# Fitting a minibinder to the CpcS/CpeS chromophore lyase

Our target is a cyanobacterial CpcS/CpeS chromophore lyase, from a family that attaches pigments to light-harvesting proteins. The site is made almost entirely of β-strands, where aromatic side chains mix with polar and charged ones.

The target sequence: MQIAEFVEQSLGRWRSQRSGHNLAFQHFEEVRSTIDISARSNDDAEVLKLCQLHDVEPDSIASPFHMEWEGESDWDEDESPRGNCLLVPIPNSHDPSRGLLLRSQGYAETIPSVGRYVFTEEGMFVLATEYDRAAAEERIWFATENLRFRVSTIKTSNGTGILTASFASEVRSLSG

Our starting binder, 64 residues long: SEEERERQDLTQLYAMVSAAFYPVRGIPELREHLRAYLEHVAENPRKSERARRVARELLEEYFS

Structure prediction before any mutation:
């Protein structure tokens, strides 16, 4: 699977149930949310702004998309119930199974970030994003066209410890 | 609805076991999280009785 197929298959509305915890402190959370994923054109003003911020040539991008989520809190310690992120893939010209991913919001911070992605031979999307003191890794794969899984970890930047781990199942909303 | 929430909870429990323990989709980092999640569900009075029972059974089967 390559980035254009992955993005096309990701489009739509999803019901997500995510569980996560801080492994060092045993702090646990669970969030149910609705995720809306929509395509954006390469000419979109916000896509071009994100490219300019990172000195990326607009003709190198493929399949920009936007994610918007709204969660329902079950507990006082749940993460923020809504947010959004613009994502801009930049496929590697020599190896289309990998590339860069520009994001308007990072995992550890609400600032723009750049991740590196690769597709495994089995078709799993693997994304790594590095910050000053931490690294995030996310793995996404489809069990069917309407059911996908997401595993995320945040580690120290030297990679010696895992600070948090999370799992989500995401089911496509087929009505309406 | 509460029936739909129960179905979602049951689906999540079995999906996590499948992802954590099957080689094609097994992800070692999930085992620590899966144990913590199962314990959380088993003791959570806001989960249905069936969900709590299934969580205890999976804990016993996979982590005993």
């Amino acid at each position: 699977m390559q980035i254009a197929e992955f993005v096309e298959q990701s489009l739509g509305r999803w019901r997500s149930q995510r569980s996560g915890h801080n492994l060092a402190f045993q702090h646990f959370e669970e969030v149910r949310s609705t995720i809306d994923i929509s395509a954006r054109s390469n000419d979109d003003a916000e896509v071009l702004k994100l490219c300019q911020l990172h000195d990326v040539e607009p003709d190198s991008i493929a399949s920009p998309f936007h994610m918007e989520w709204e969660g329902e809190s079950d507990w006082d310690e749940d993460e923020s119930p809504r947010g959004n992120c613009l994502l801009v893939p930049i496929p590697n010209s020599h190896d289309p199974s990998r590339g860069l991913l520009l994001r308007s919001q990072g995992y550890a911070e609400t600032i723009p970030s750049v991740g590196r992605y690769v597709f495994t031979e089995e078709g799993m999307f693997v994304l790594a994003t590095e910050y000053d003191r931490a690294a995030a890794e996310e793995r996404i794969w489809f069990a069917t066209e309407n059911l996908r899984f997401r595993v995320s970890t945040i580690k120290t930047s030297n990679g010696t410890g895992i600070l948090t781990a999370s799992f989500a199942s995401e089911v496509r909303s087929l009505s309406g | 609805s509460e029936e739909e929430r129960e179905r979602q909870d049951l689906t999540q429990l079995y999906a996590m076991v499948s992802a954590a323990f099957y080689p094609v989709r097994g992800i070692p980092e999930l085992r620590e999280h899966l144990r913590a999640y199962l314990e959380h569900v088993a003791e959570n009075p806001r989960k249905s009785e069936r969900a709590r029972r299934v969580a205890r059974e999976l804990l016993e089967e996979y982590f005993s």

Every structure and every effect on binding here comes from computation, with nothing measured. We introduce mutations into the best design so far, the parent sequence, and compare the variant with it.

## Where the two helices meet the strands

When A36V is introduced into the starting binder, predicted binding improves greatly. Ala36, in helix 2, only grazes the target's His21 and Phe28. Valine packs against Phe28, plausibly filling a gap beside the ring, and the binder's Gln8 gains hydrogen bonds to the target's Ser169. This variant becomes the parent sequence.

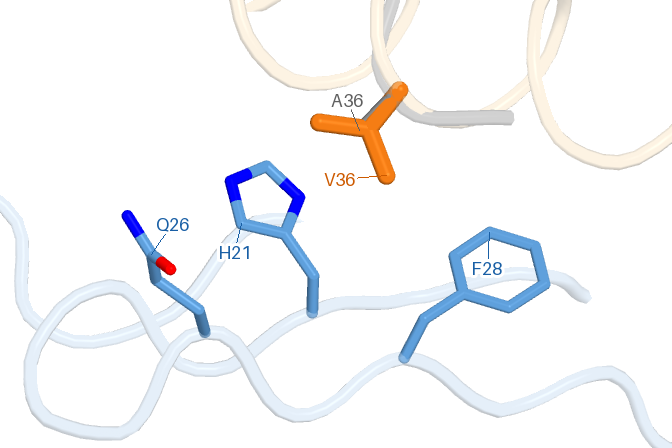
A36V beside the target's His21, Gln26 and Phe28, with the old side chain gray, the new one orange and target residues blue. Only one of the repeated predictions is pictured each time, with dashes for its possible hydrogen bonds; a bond that most other predictions lack is treated as absent in the text.

What Q8M, Q12H, P23V and L30E together produce is tighter predicted binding. In helix 1, Met8 trades glutamine's hydrogen bonds for packing on the target's Arg15. His12 keeps hydrogen bonds to the target's Gln17 backbone and Ser169 and adds one to Ser19. Val23 reaches the target's Trp141, which proline did not. In helix 2, Glu30 retains leucine's contact with the target's Val151 but loses Phe167. We cannot divide the credit, and all four are carried forward.

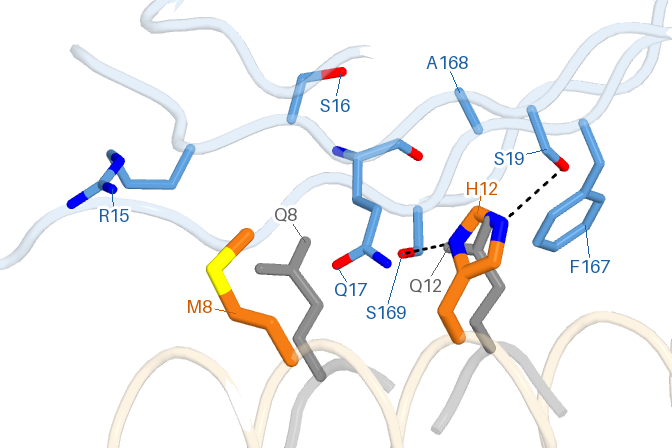
Q12H and Q8M with the target's Arg15, Ser16, Gln17, Ser19, Phe167, Ala168 and Ser169.

For H12L, M16V, E29V and E30Y together, the predicted effect is highly unfavorable, and no reliable pose emerges. In the parent sequence, Met16 rests on the target's Phe167, Glu29 on Leu23 and Leu163, and Glu30 on Val151. Leucine cannot make the side-chain hydrogen bonds of His12, but any of the four could be responsible.

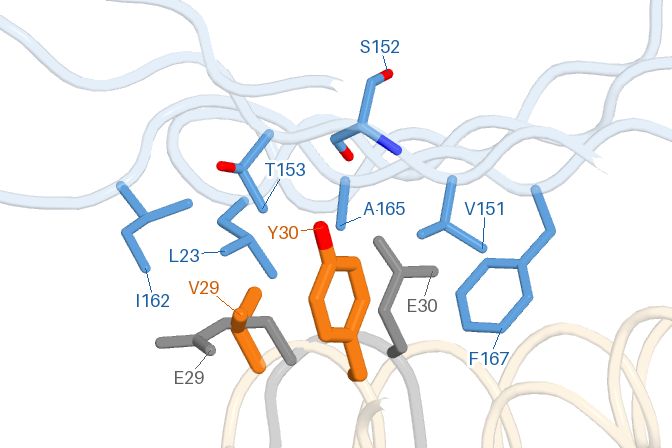
E30Y and E29V near the target's Leu23, Val151, Thr153 and Phe167.

## Helix 1 and the connecting loop

When we introduce S18E, predicted binding weakens. Neither serine nor glutamate at this helix 1 position touches the target consistently, so the contacts offer no explanation.

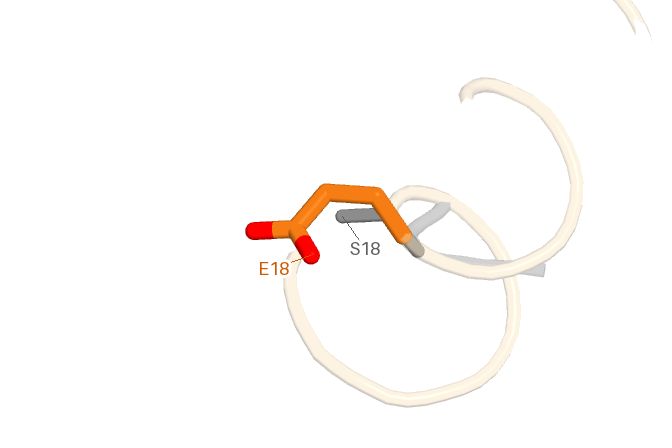
S18E, with no target residue close enough to draw.

What I27Q produces is weaker modelled binding. Ile27, in the binder's loop, packs on the target's Arg139, while glutamine only brushes it. A branched hydrocarbon may suit the nonpolar stem of arginine better than an amide does.

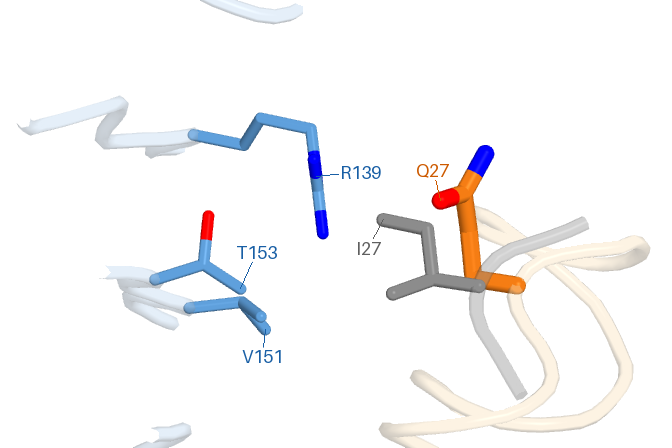
I27Q beside the target's Arg139, Val151 and Thr153.

With V17A, the computed effect on binding is strongly unfavorable. Neither residue makes lasting contact with the target, and the interface even gains contacts elsewhere. Perhaps valine supports helix 1 within the binder's own fold, though the contacts cannot tell us.

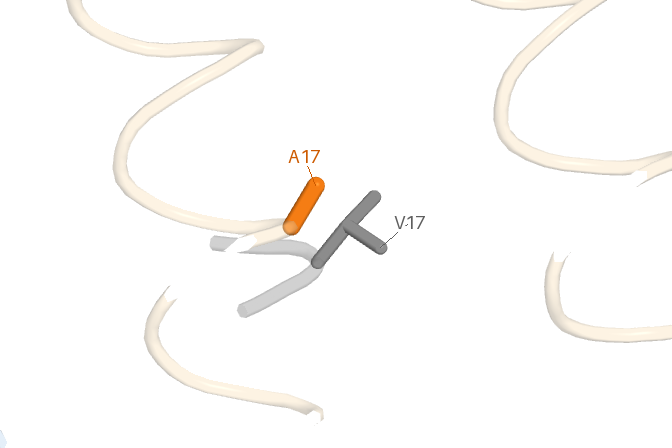
V17A, with no target residue near enough to show.

## Along the target's Arg15 to Arg32

When M8W and H33Q go in together, predicted binding falls sharply, leaving no trustworthy pose. Met8 normally lies against the target's Arg15. His33, in helix 2, hydrogen-bonds to the target's Ser19 and nestles among Gly20, His21, Phe28, Ala165 and Ser166. Glutamine may fit there less well than a flat ring, or tryptophan may be too bulky; this variant cannot separate the two.

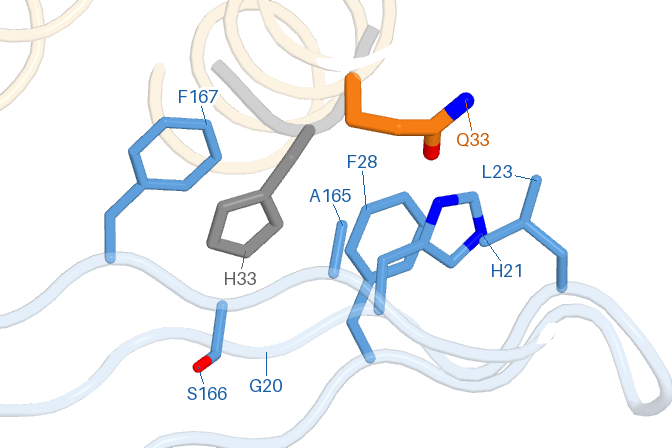
H33Q among the target's Gly20, His21, Leu23, Phe28, Ala165, Ser166 and Phe167.

What A15G and H40Y produce is tighter predicted binding. Glycine gives up most of alanine's packing on the target's Phe149 and Phe167, while the binder's Thr11 picks up Phe149. In helix 2, Tyr40 keeps histidine's contact with the target's Phe28 and also packs against and hydrogen-bonds to its Glu30. Tyrosine's longer reach could help, as could the room glycine leaves. Both join the parent sequence.

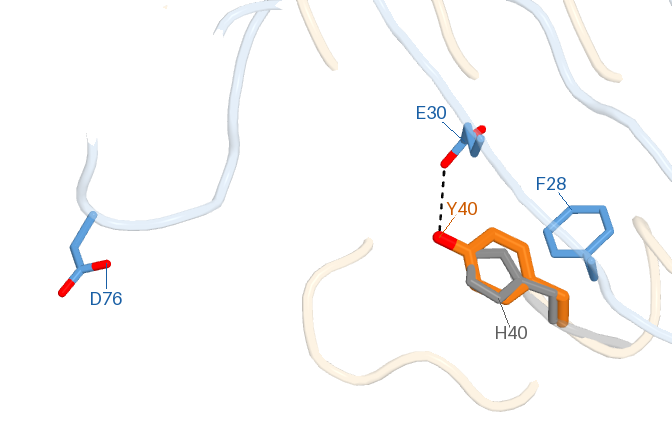
H40Y with the target's Phe28, Glu30 and Asp76.

For R5W, the predicted effect is neutral. Arg5, early in helix 1, packs against the target's Arg32 despite their shared positive charge. Tryptophan keeps the packing and removes that pairing, so the repulsion seems to cost little. We stay with arginine.

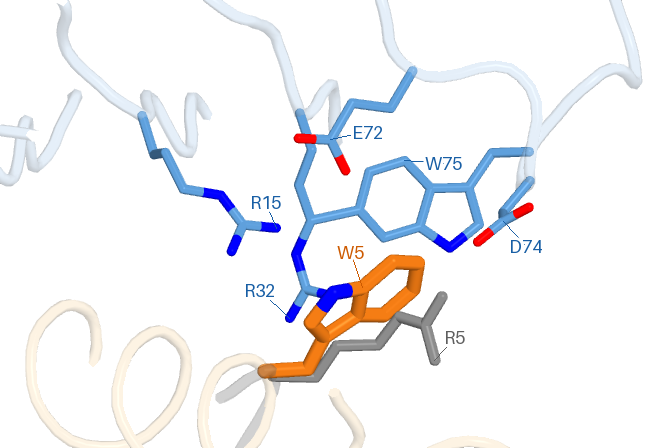
R5W near the target's Arg15, Arg32, Glu72, Asp74 and Trp75.

## Around the target's Trp141 and Phe167

When R25K and L34F are introduced, predicted binding weakens. Loop position 25 has no stable target contact with either side chain. Phe34, in helix 2, reaches the target's Phe167, which leucine did not, but the binder's His33 loses that same ring, and Thr11 and Val24 lose contacts too. The new aromatic may be disturbing its neighbors, although we cannot exclude the lysine.

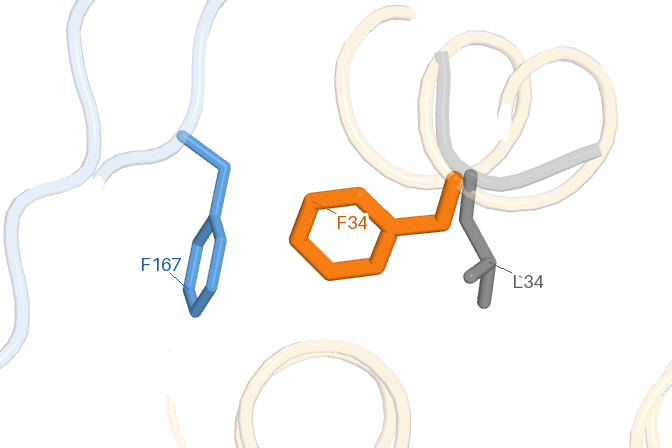
L34F beside the target's Phe167.

What V23Y produces is essentially unaltered predicted binding. Tyrosine keeps valine's contact with the target's Trp141 and extends to Met124, while the binder's Val24 slips off Arg139. Gain and loss may cancel, and valine stays.

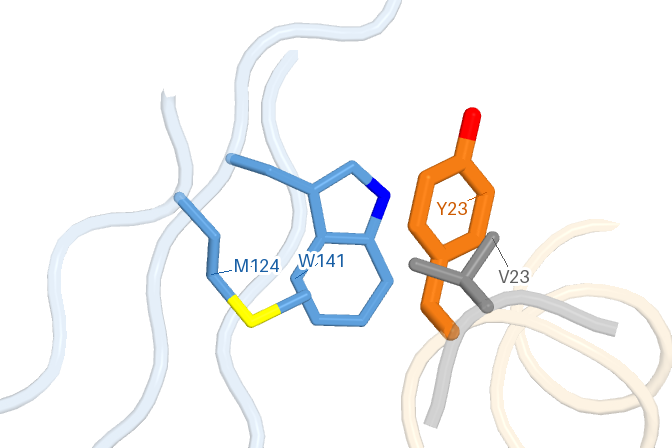
V23Y with the target's Met124 and Trp141.

For V23P, which restores the starting residue, the modelled effect is very unfavorable. Packing on the target's Trp141 disappears at this position, and the binder's Val24 and His33 lose contacts. Since valine and tyrosine fare alike, reaching Trp141 probably matters more than size, though proline may also distort the end of helix 1.

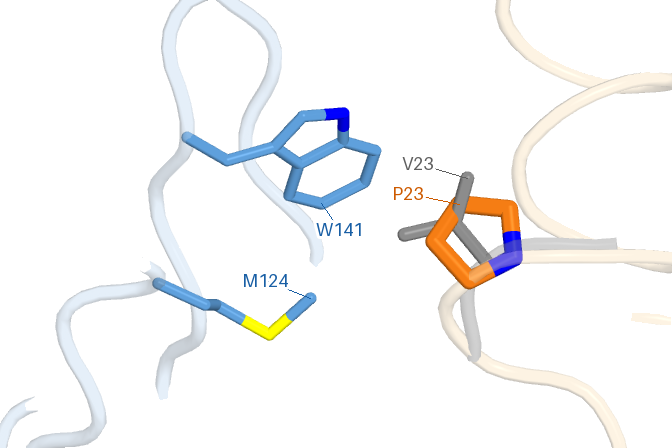
V23P with the target's Met124 and Trp141.

When M16I is introduced, predicted binding drops steeply. Both side chains pack on the target's Phe167, but now the binder's Thr11 loses the target's Phe149, and Val24 loses Arg139 and Trp141. Isoleucine branches close to the backbone, so it may seat helix 1 less comfortably than flexible methionine does.

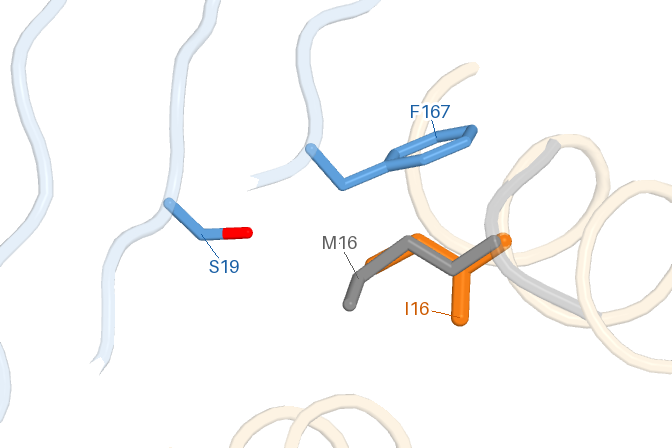
M16I beside the target's Ser19 and Phe167.

## The face of helix 2

What Y40R produces is little change in predicted binding. Arginine still packs on the target's Phe28 but loses the hydrogen bond to its Glu30, and the binder's Val36 leaves Phe28. That hydrogen bond therefore looks dispensable, provided a long side chain covers the ring. The parent sequence keeps tyrosine.

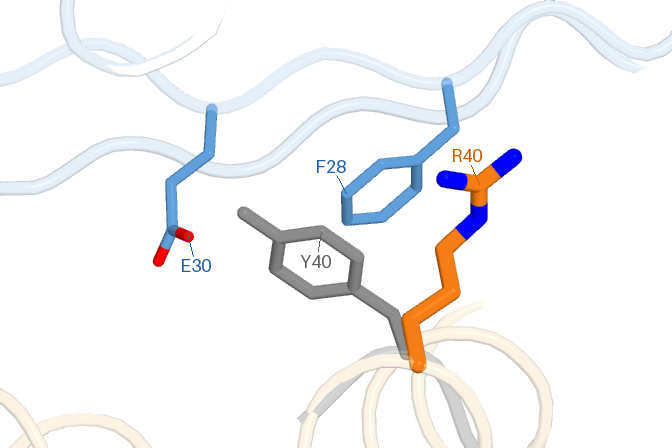
Y40R with the target's Phe28 and Glu30.

For L34F with V36L, the computed effect on binding is unfavorable. This time Phe34 finds no consistent target contact. Leu36 keeps the target's His21 but loses Phe28, suggesting that compact valine fits better. However, the binder's Thr11, Val24 and His33 lose the same contacts as in the earlier L34F variant, so phenylalanine may contribute.

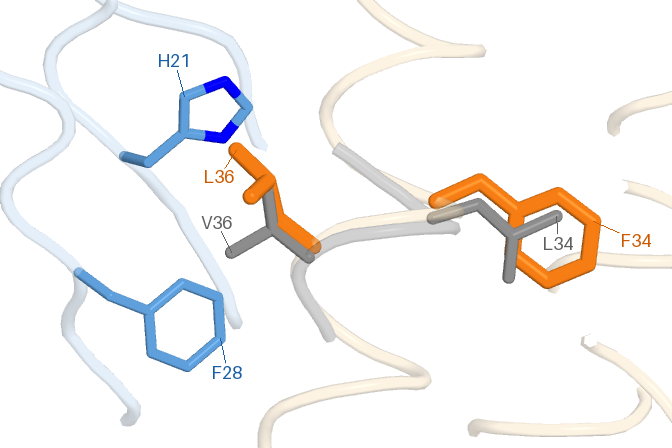
V36L and L34F, with the target's His21 and Phe28.

When we introduce Y37G, predicted binding weakens. Tyr37 hydrogen-bonds to the target's Gln17 and Glu30 and packs on Ser19 and Phe28, whereas glycine merely skims Phe28. A ring tipped with a hydroxyl seems well matched to this partly polar patch, and glycine may also loosen the helix.

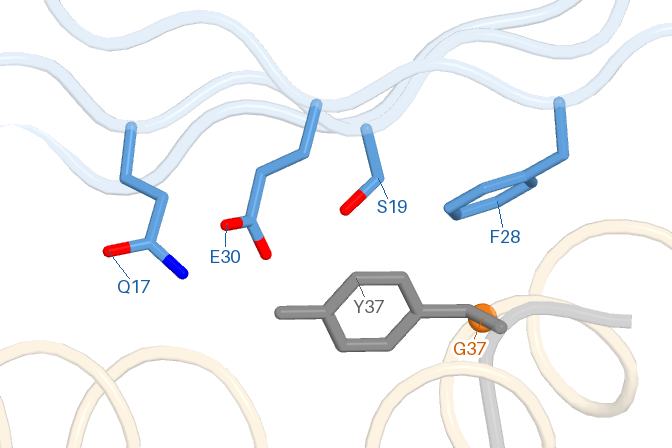
Y37G with the target's Gln17, Ser19, Phe28 and Glu30.

What M8F, V23L, E30K and Y37I produce is far weaker predicted binding. The pose shifts. Phe8 spreads from the target's Arg15 onto Ser16, Gln17 and Val171, and Leu23 touches its Met124 as well as Trp141. Lys30 leaves the target's Val151 and Ser166 backbone for a salt bridge with Glu137, but sits near positively charged Arg139. Ile37 loses tyrosine's hydrogen bonds. The new contacts evidently do not compensate, though no single mutation can be blamed.

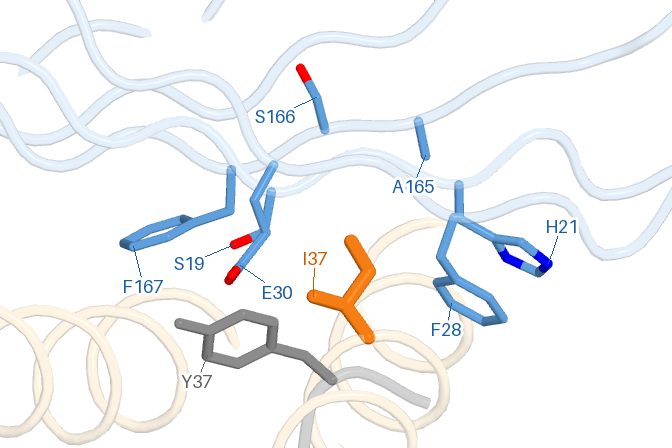
Y37I among the target's Ser19, His21, Phe28, Glu30, Ala165, Ser166 and Phe167.

## The whole interface

The best design overall is the variant that adds A15G and H40Y, and it also carries A36V, Q8M, Q12H, P23V and L30E. Its interface is modelled with confidence, and its predicted binding is far better than that of the starting binder.

The final sequence: SEEERERMDLTHLYGMVSAAFYVVRGIPEEREHLRVYLEYVAENPRKSERARRVARELLEEYFS

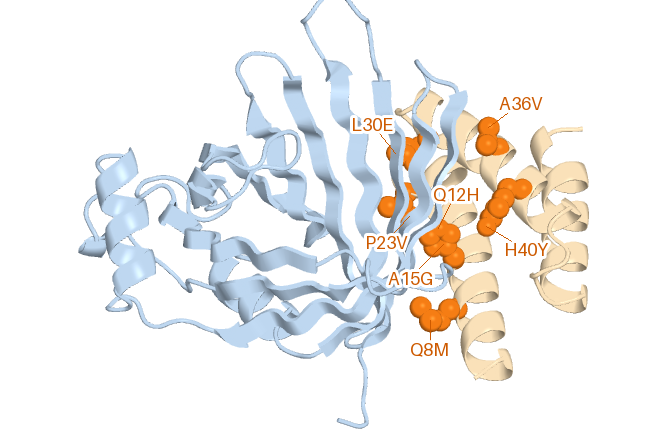
The final complex, with the target pale blue, the binder pale orange and side chains that differ from the start as orange spheres.

So what does this target want? The predictions favor nonpolar side chains fitted to its aromatic rings: compact valine at binder position 36 against Phe28, flexible methionine at 16 against Phe167, and valine or tyrosine at 23 against Trp141. Tyrosine or arginine serves at 40, and isoleucine is preferred to glutamine at 27.

For the polar patch around the target's Gln17, Ser19 and Glu30, the predictions favor rings that also hydrogen-bond. The binder's Tyr37 has direct support, while His12 and His33 are well connected but never changed alone.

The models argue against proline at binder position 23, isoleucine at 16 and glycine at 37, and more tentatively against phenylalanine at 34. They also favor keeping the binder's Val17 and Ser18, which affect predicted binding without any steady contact with the target.